Scientist: The target is a bacterial addiction module antidote protein: MKHMTDYESDLHEWLKSPKNAAAYLNAVLEEGDKSAMLLALREVAQANGGMAAIAERSHVKRESLYQMLSKRGNPELTSLFNVLHGMGLTITIQPMQKVEA

The starting binder is a nanobody, numbered sequentially rather than by an antibody scheme: EVQLVESGGGLVQPGGSLRLSCAASGFSLSVYALYWVRQAPGKGLEWVSEIFPFTDNTKYPQSVRGRFTISRDNAKNTLYLQMNSLRPEDTAVYYCAKYSRPARARSHDFSGLVRGQGTLVTVSS

Predicted structure:
């Protein structure tokens, strides 16, 4: 098993800014790995008041939020929008960028 | 699209200095662990520096500590390696690299690296 460098404290502080949280989530989203994205959402939640606070702002039960953001979670699209809005975030779609453009 | 392009390599005498540059595009430098790695002739890859995501904290193996300095300029999207007091054993192709996943990596985990084409550094009298 590969040793992960301990960036968690630095990440936690950095994610308290919505601009930084958006940058992090967008970078993780580009990987196309659902489990990585769910983990990143949990990390943003922890930096922004914790899962209980995000669940309240998102109008979902705390237990449901834990389940949908778990390793095996598969949140419905509406649930994902609600969670992101509870974090002060939204989704935008952009075309893929070419290097020389 | 992720690109890493190294430059600044060349021939230098022992005791000399070089500064390598790595122009990056397609990703934010601040959320990834970033590295310089090198490959000496006939040898495998060797990690020579790391800069942490989110901060400017750095890490070096003992073979280069005190001689090499990694840095980044997020505004220019560029990673640097300042190499001082160069020795013949520093001769290698130097690659800049990022870990493939944000906020993750071990310093010696080469299997998860995305790297550029490399720049040759030759230290010889």
């Amino acid at each position: 098993m590969k040793h992960m460098t301990d960036y968690e404290s630095d990440l936690h502080e950095w994610l308290k800014s919505p601009k930084n949280a958006a940058a992090y989530l967008n970078a993780v989203l580009e990987e196309g790995d659902k489990s990585a994205m769910l983990l990143a959402l949990r990390e943003v939640a922890q930096a922004n008041g914790g899962m209980a606070a995000i669940a309240e702002r998102s109008h979902v039960k705390r237990e449901s939020l834990y389940q949908m953001l778990s390793k095996r979670g598969n949140p419905e699209l509406t649930s994902l929008f609600n969670v992101l809005h509870g974090m002060g975030l939204t989704i935008t779609i952009q075309p893929m960028q070419k290097v020389e453009a | 699209e992720v690109q890493l392009v190294e430059s600044g390599g060349g021939l230098v005498q022992p005791g000399g200095s070089l500064r390598l540059s790595c122009a990056a595009s397609g990703f934010s430098l601040s959320v990834y662990a970033l590295y310089w790695v090198r490959q000496a002739p006939g040898k495998g890859l060797e990690w020579v520096s790391e800069i942490f995501p989110f901060t400017d904290n750095t890490k070096y193996p003992q073979s280069v500590r005190g001689r090499f300095t990694i840095s980044r300029d997020n505004a220019k999207n560029t990673l640097y390696l300042q190499m001082n007091s160069l020795r013949p054993e520093d001769t290698a192709v130097y690659y800049c690299a990022k870990y493939s996943r944000p906020a993750r990596a071990r310093s010696h985990d080469f299997s998860g690296l995305v790297r550029g084409q490399g720049t040759l550094v030759t230290v010889s009298s």

Where do they meet?

Colleague: On a largely helical surface. Binder A33, F52 and P53 gather around target Y7, to which binder E50 hydrogen-bonds, while binder V31 and F54 meet target W14. In CDR3, P102 and A103 cover target Y24, and R104 pairs with target E43. These structures and all effects on binding are computed predictions, not measurements.

Scientist: The first round is Y32L/D109G. Binder Y32 in CDR1 grazes target A27, and D109 in CDR3 has no steady partner. Would this be expected to raise or lower binding?

Colleague: Lower it, most likely. The variant cannot be placed confidently on the target. Losing the aromatic ring or loosening CDR3 with glycine could be responsible, but the old contacts explain little.

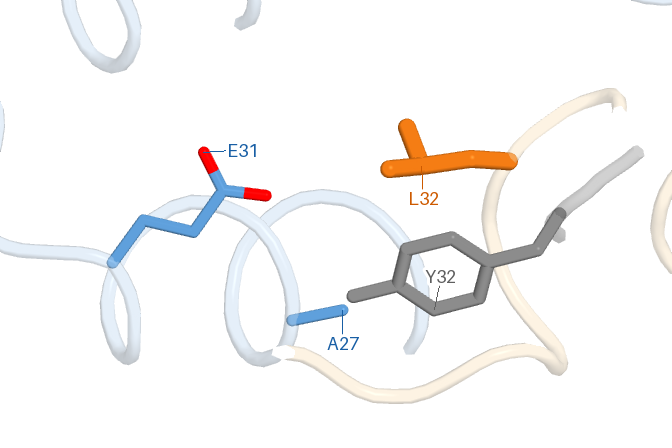
Binder Y32L near target A27 and E31, with the old side chain gray, the new one orange and target residues blue. These views use one predicted model apiece and draw its polar contacts as dashes; some don't hold up in repeat predictions, and the text doesn't count them.

Scientist: Binder P53 in CDR2 rests on target Y7, and S100 in CDR3 brushes target E31. Is P53M/S100D predicted to outperform the incumbent, our best design so far?

Colleague: No, it is predicted to underperform, and its pose is uncertain. Proline may help shape CDR2, or aspartate may repel target E31.

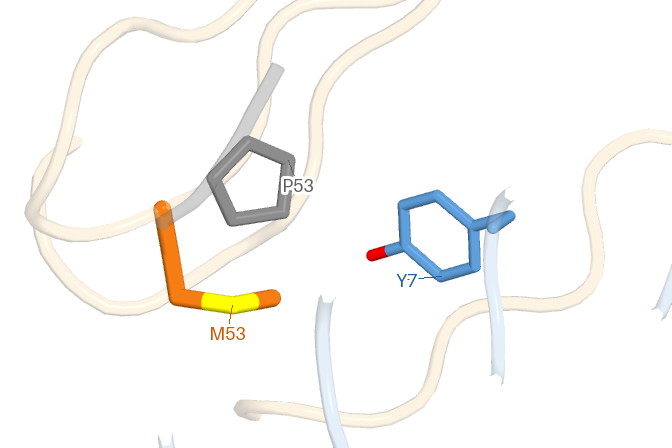
Binder P53M beside target Y7.

Scientist: In CDR3, R104 forms a salt bridge with target E43, and A105 lightly touches target M4 and Y7. Does R104N/A105H damage the interface?

Colleague: Yes, predicted binding suffers, and no reliable arrangement emerges. Neutral asparagine cannot keep the salt bridge, though the bulkier histidine could also contribute.

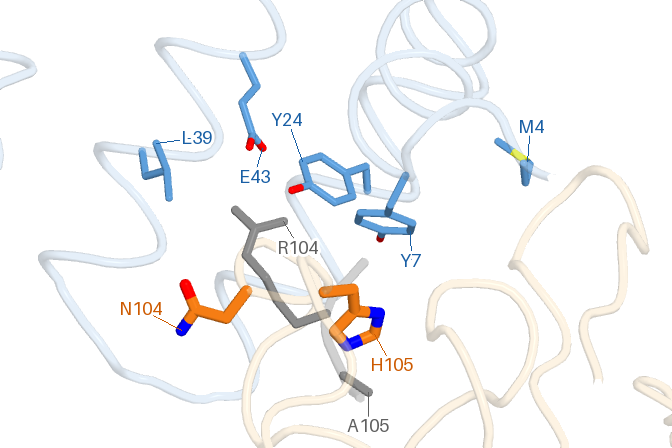
Binder R104N/A105H with target M4, Y7, Y24, L39 and E43.

Scientist: Y32N/E50S changes binder Y32, at the edge of target A27, and binder E50, which hydrogen-bonds to target Y7. What happens to binding?

Colleague: It is expected to go down, with no dependable pose. Serine is probably too short to reach as glutamate does, but the loss of the binder's tyrosine may matter too.

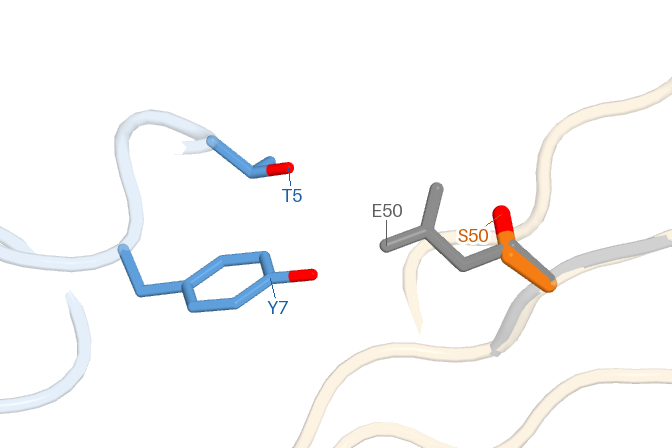
Binder E50S near target T5 and Y7, with the variant laid onto the earlier design's pose.

Scientist: Binder Y35 in CDR1 only skims target Y7. True or false: Y35I would boost predicted affinity.

Colleague: False; computed affinity goes down, and the placement becomes uncertain. So light a contact hardly explains that. Perhaps the ring supports neighboring binder loops in a way that branched isoleucine cannot.

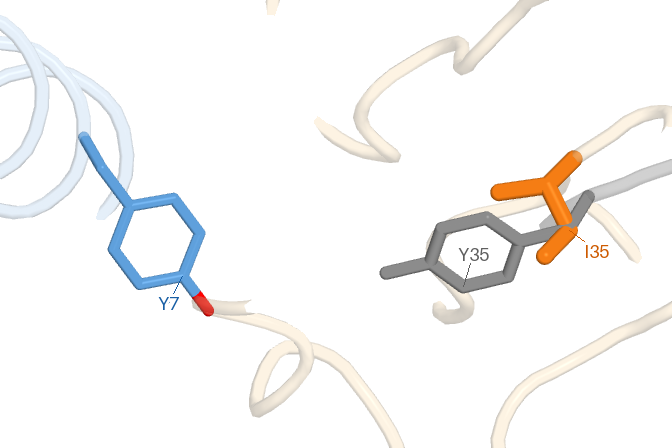
Binder Y35I beside target Y7.

Scientist: Binder S30 in CDR1 makes no lasting target contact. Would S30E be expected to raise or lower binding?

Colleague: Raise it, most likely, so S30E joins the incumbent. The glutamate has no steady partner either, but its neighbors shift. Binder V31 trades target W14 for A27, binder P53 gains target W14, and binder F54 gives up target D10 and L11 while gaining N20. The benefit may be indirect; the contacts don't settle why.

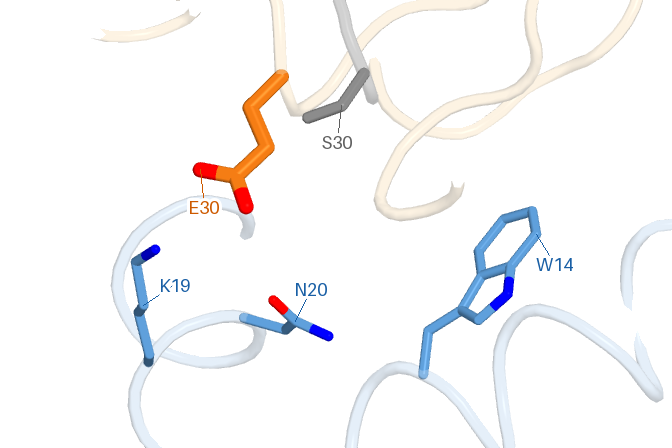
Binder S30E with target W14, K19 and N20.

Scientist: In this incumbent, binder F52 lies against target T5, and binder A103 against target Y24. Is it correct that F52N/A103G does better?

Colleague: Correct; it is predicted to bind better, and both replacements carry forward. Binder N52 sits against target Y7 and hydrogen-bonds to D10, while binder G103 just brushes target L11 and Y24. The earlier shifts reverse, returning binder V31 to target W14 and binder F54 to target D10 and L11. An amide plausibly suits this acidic spot because it can donate a hydrogen bond, which phenylalanine's ring cannot. The glycine may share the credit.

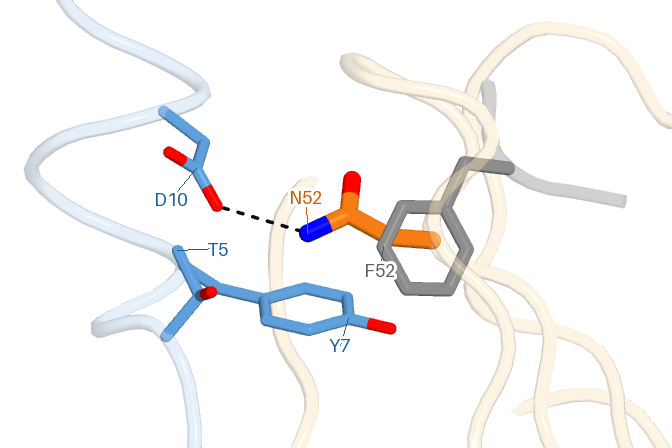
Binder F52N with target T5, Y7 and D10.

Scientist: Binder T55 in CDR2 leans on target D10, and R101 in CDR3 grazes target L39. Can you tell me whether T55R/R101I damages the interface?

Colleague: Yes, predicted binding suffers badly, and no convincing pose remains. Arginine might seem a natural partner for target D10, but it may not fit where compact threonine does. Removing the charge at binder position 101 could also be costly.

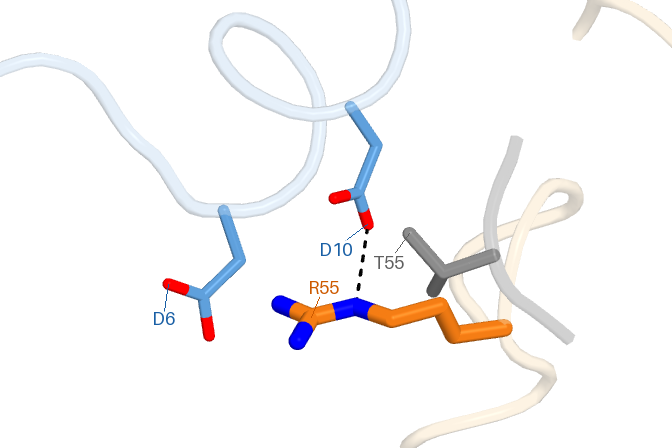
Binder T55R near target D6 and D10.

Scientist: In CDR3, Y99 has no stable target contact and S100 barely reaches target E31. What happens to binding with Y99H/S100R?

Colleague: It is predicted to stay about level, so the incumbent stands. Binder H99 finds no steady partner, and R100 still only grazes target E31. An opposite charge nearby does not guarantee a salt bridge.

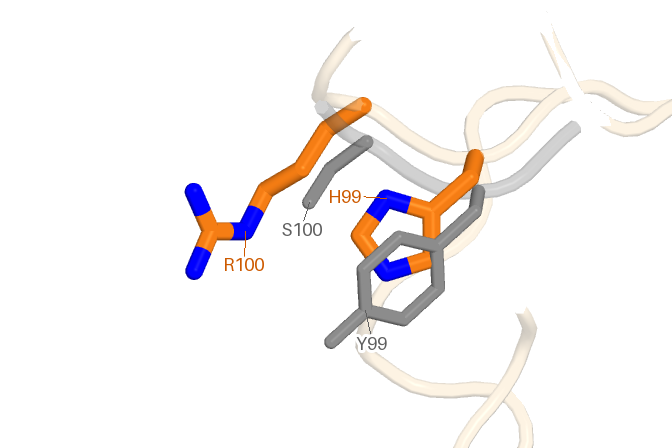
Binder Y99H/S100R, with no target residue close enough to draw.

Scientist: Binder P53 rests on target Y7, and binder R101 skims target L39. True or false: P53V/R101H would raise modelled affinity.

Colleague: False; modelled affinity falls steeply, without a trustworthy pose. Both positions have already figured in losing pairs, suggesting that proline's rigidity or arginine's reach and charge matters, though neither is isolated.

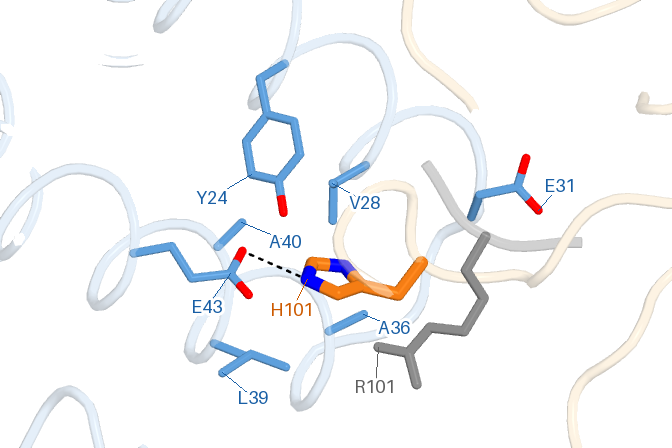
Binder R101H among target residues including E31, A36, L39 and E43.

Scientist: Binder S28 in CDR1 has no regular target partner. Is S28T expected to outperform the incumbent?

Colleague: No, predicted performance is on par, and the replacement is not kept. Threonine makes no steady contact either, so its extra methyl group probably has nothing to engage.

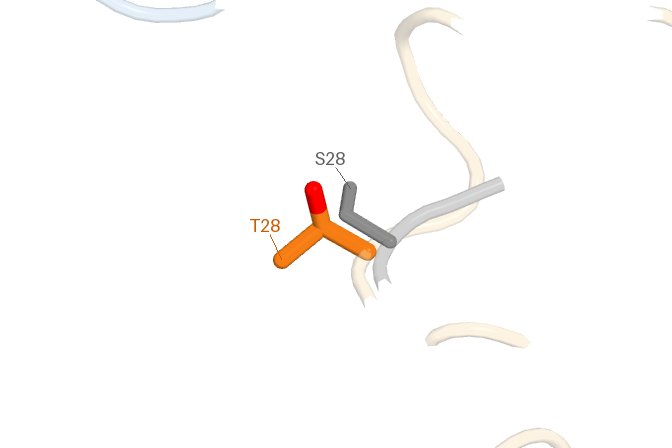
Binder S28T, with no target residue near enough to show.

Scientist: Binder N52 contacts target Y7 and hydrogen-bonds to target D10. Does N52D harm the interface?

Colleague: Yes, computed binding suffers greatly, and the binder has no clear placement. Aspartate is nearly the same shape, but swaps a hydrogen-bond donor for a negative charge beside target D10. This lone replacement suggests that the chemistry here matters beyond shape.

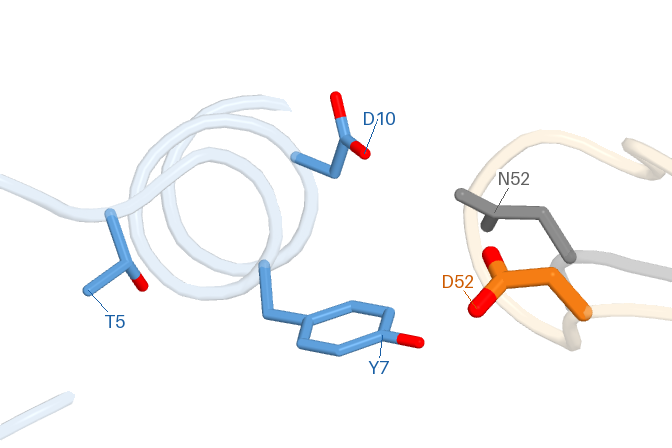
Binder N52D with target T5, Y7 and D10.

Scientist: Binder V31 meets target W14 and A23, while binder F54 nestles among target Y7, D10, L11 and W14. What happens with V31I/F54R?

Colleague: Predicted binding goes far down, leaving no reliable pose. A charged arginine probably fits poorly in that largely hydrophobic patch, although the larger isoleucine might also crowd its neighbors.

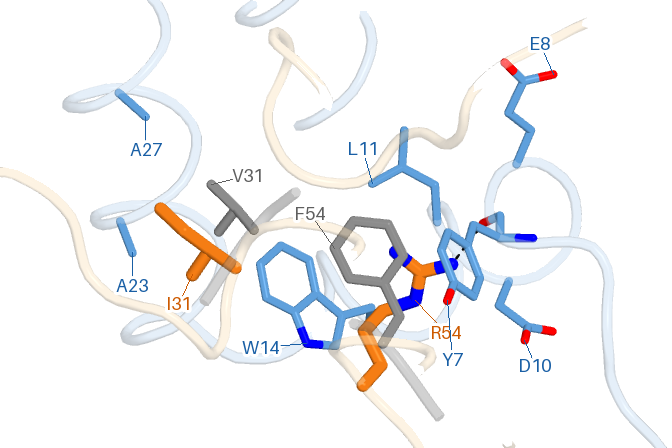
Binder V31I/F54R with target residues including Y7, D10, L11, W14 and A23.

Scientist: F54Y/P102A changes that same binder ring, plus the CDR3 proline lying across target Y24, A27, V28 and E31. True or false: predicted affinity rises.

Colleague: True, predicted affinity goes up, and both replacements enter the incumbent. Binder Y54 keeps the phenylalanine's partners. Binder A102 stays against target Y24 and makes a backbone hydrogen bond to target E31, while binder Y32 settles onto target A27. Tyrosine preserves aromatic packing, and replacing proline frees a backbone NH, which may explain the new bond. Either replacement could drive the gain.

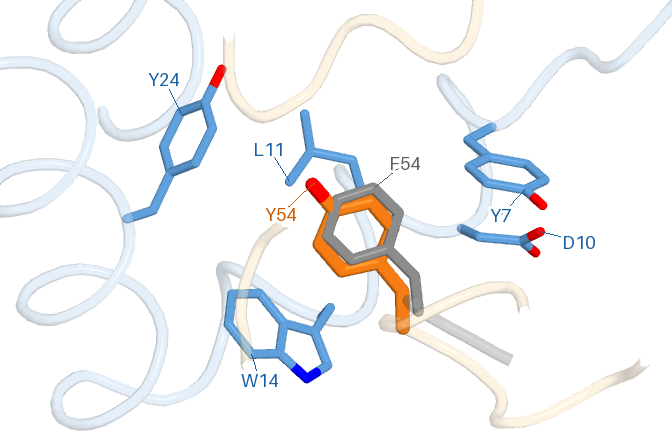
Binder F54Y among target Y7, D10, L11, W14 and Y24.

Scientist: Binder Y54 now covers target Y7, D10, L11 and W14, and binder G103 brushes target L11 and Y24. Does Y54D/G103R beat the incumbent?

Colleague: No, it is predicted to underperform by a wide margin, and its pose is unresolved. Aspartate removes the ring and may repel target D10, while arginine may need room that glycine does not.

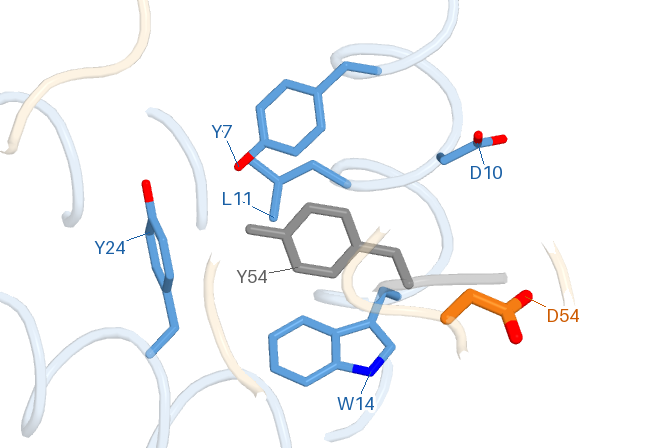
Binder Y54D among target Y7, D10, L11, W14 and Y24.

Scientist: Y54T/A102R replaces the same tyrosine, along with the binder alanine that touches target Y24 and bonds to target E31. Would that damage the interface?

Colleague: Yes, expected binding suffers severely, with no credible placement. Threonine probably cannot span the patch a ring covers, and arginine may crowd target Y24.

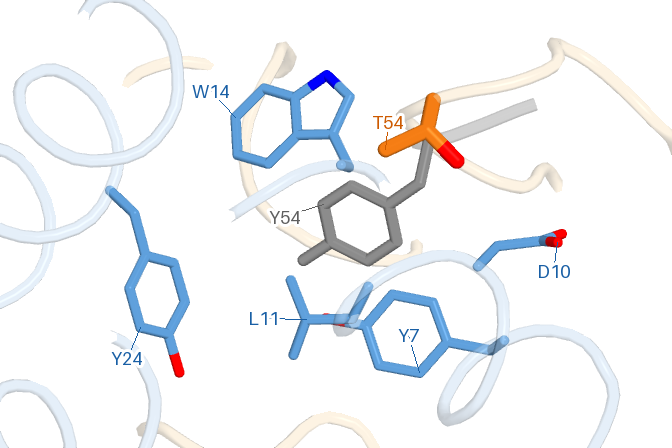
Binder Y54T among target Y7, D10, L11, W14 and Y24.

Scientist: Binder Y32 lies against target A27 and E31, hydrogen-bonding to the latter, and S107 in CDR3 touches target M4. What happens with Y32K/S107Y?

Colleague: Computed binding drops sharply. Binder K32 forms a salt bridge with target E31, binder Y107 meets target K2, and binder V31 gains target Y24. However, binder A102 loses its backbone bond to target E31. The new charge pair may be a poor trade for that bond and the ring's packing, though the bulk at binder position 107 could also hurt.

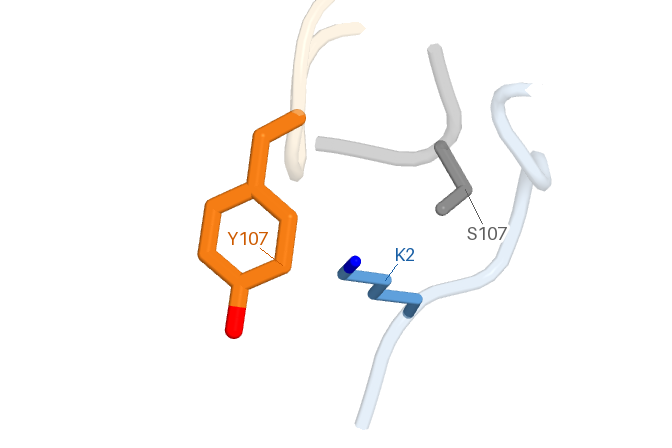
Binder S107Y near target K2, with the old binder laid onto the new pose.

Scientist: Binder V31 sits against target W14 and A23, and binder R101 now presses on target D33 and forms a salt bridge with it. True or false: V31E/R101Y would boost predicted affinity.

Colleague: False; predicted affinity falls a long way, and the pose is uncertain. Putting a charge against a hydrophobic surface and removing a salt bridge are both plausible causes.

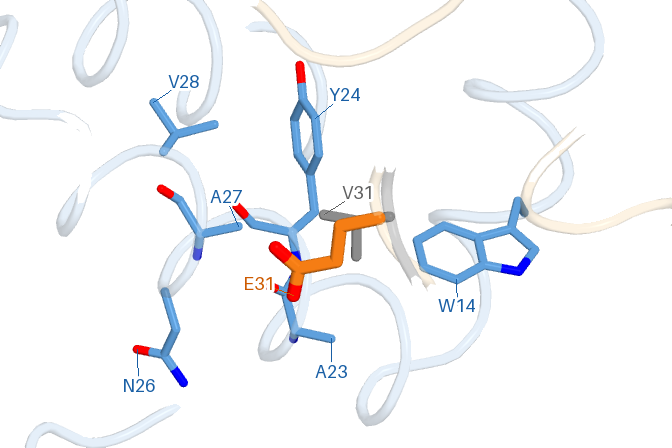
Binder V31E near target W14, A23, Y24 and A27, with the variant laid onto the earlier design's pose.

Scientist: Binder E50 hydrogen-bonds to target T5 and Y7, while F110 in CDR3 has no steady partner. Would E50D/F110W be expected to raise or lower binding?

Colleague: Lower it, most likely. Yet binder D50 keeps those bonds and adds target H3, and binder W110 reaches target M1. The contacts don't explain the decline; a better-connected model need not mean better predicted binding.

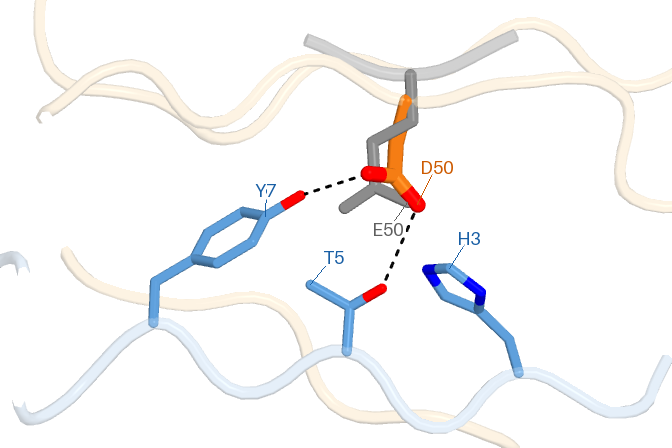
Binder E50D with target H3, T5 and Y7.

Scientist: Which design comes out best overall?

Colleague: The one carrying S30E/F52N/F54Y/P102A/A103G. It is predicted to bind far better than the start, with moderate confidence in its modelled interface. Its sequence is: EVQLVESGGGLVQPGGSLRLSCAASGFSLEVYALYWVRQAPGKGLEWVSEINPYTDNTKYPQSVRGRFTISRDNAKNTLYLQMNSLRPEDTAVYYCAKYSRAGRARSHDFSGLVRGQGTLVTVSS

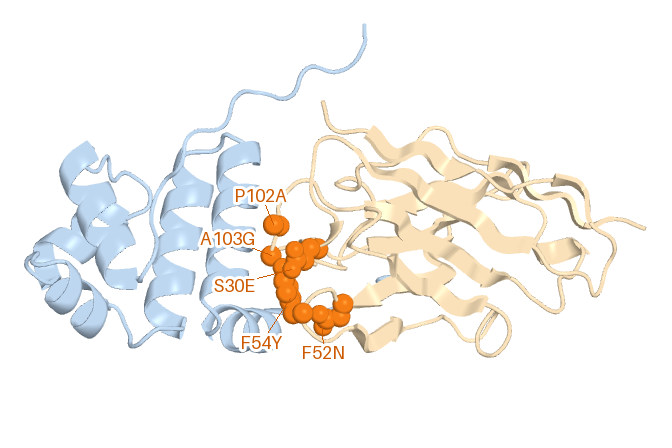
The whole final complex, with the target pale blue, the binder pale orange and side chains that differ from the start as orange spheres.

Scientist: So what does this target want from a binder?

Colleague: The predictions favor an aromatic ring at binder position 54, against target Y7, D10, L11 and W14, and a neutral hydrogen-bond donor at binder position 52, facing target D10. Binder A33, E50 and P53 complete the surroundings of target Y7, and compact, hydrophobic V31 on the binder covers target W14 and A23.

They also favor small residues at binder positions 102 and 103 beside target Y24, with binder Y32 and the A102 backbone hydrogen-bonding to target E31. Binder R101 and R104 supply positive charges for target D33 and E43, respectively. Glutamate at binder position 30 helps without a steady contact.

The predictions argue against an acid at binder position 52 and against isoleucine in place of binder Y35. Less certainly, because those replacements come in pairs, they discourage removing the binder's rings at 32 and 54, giving up its proline at 53 or its salt-bridging arginines, and forcing arginine into its small positions at 55, 102 and 103.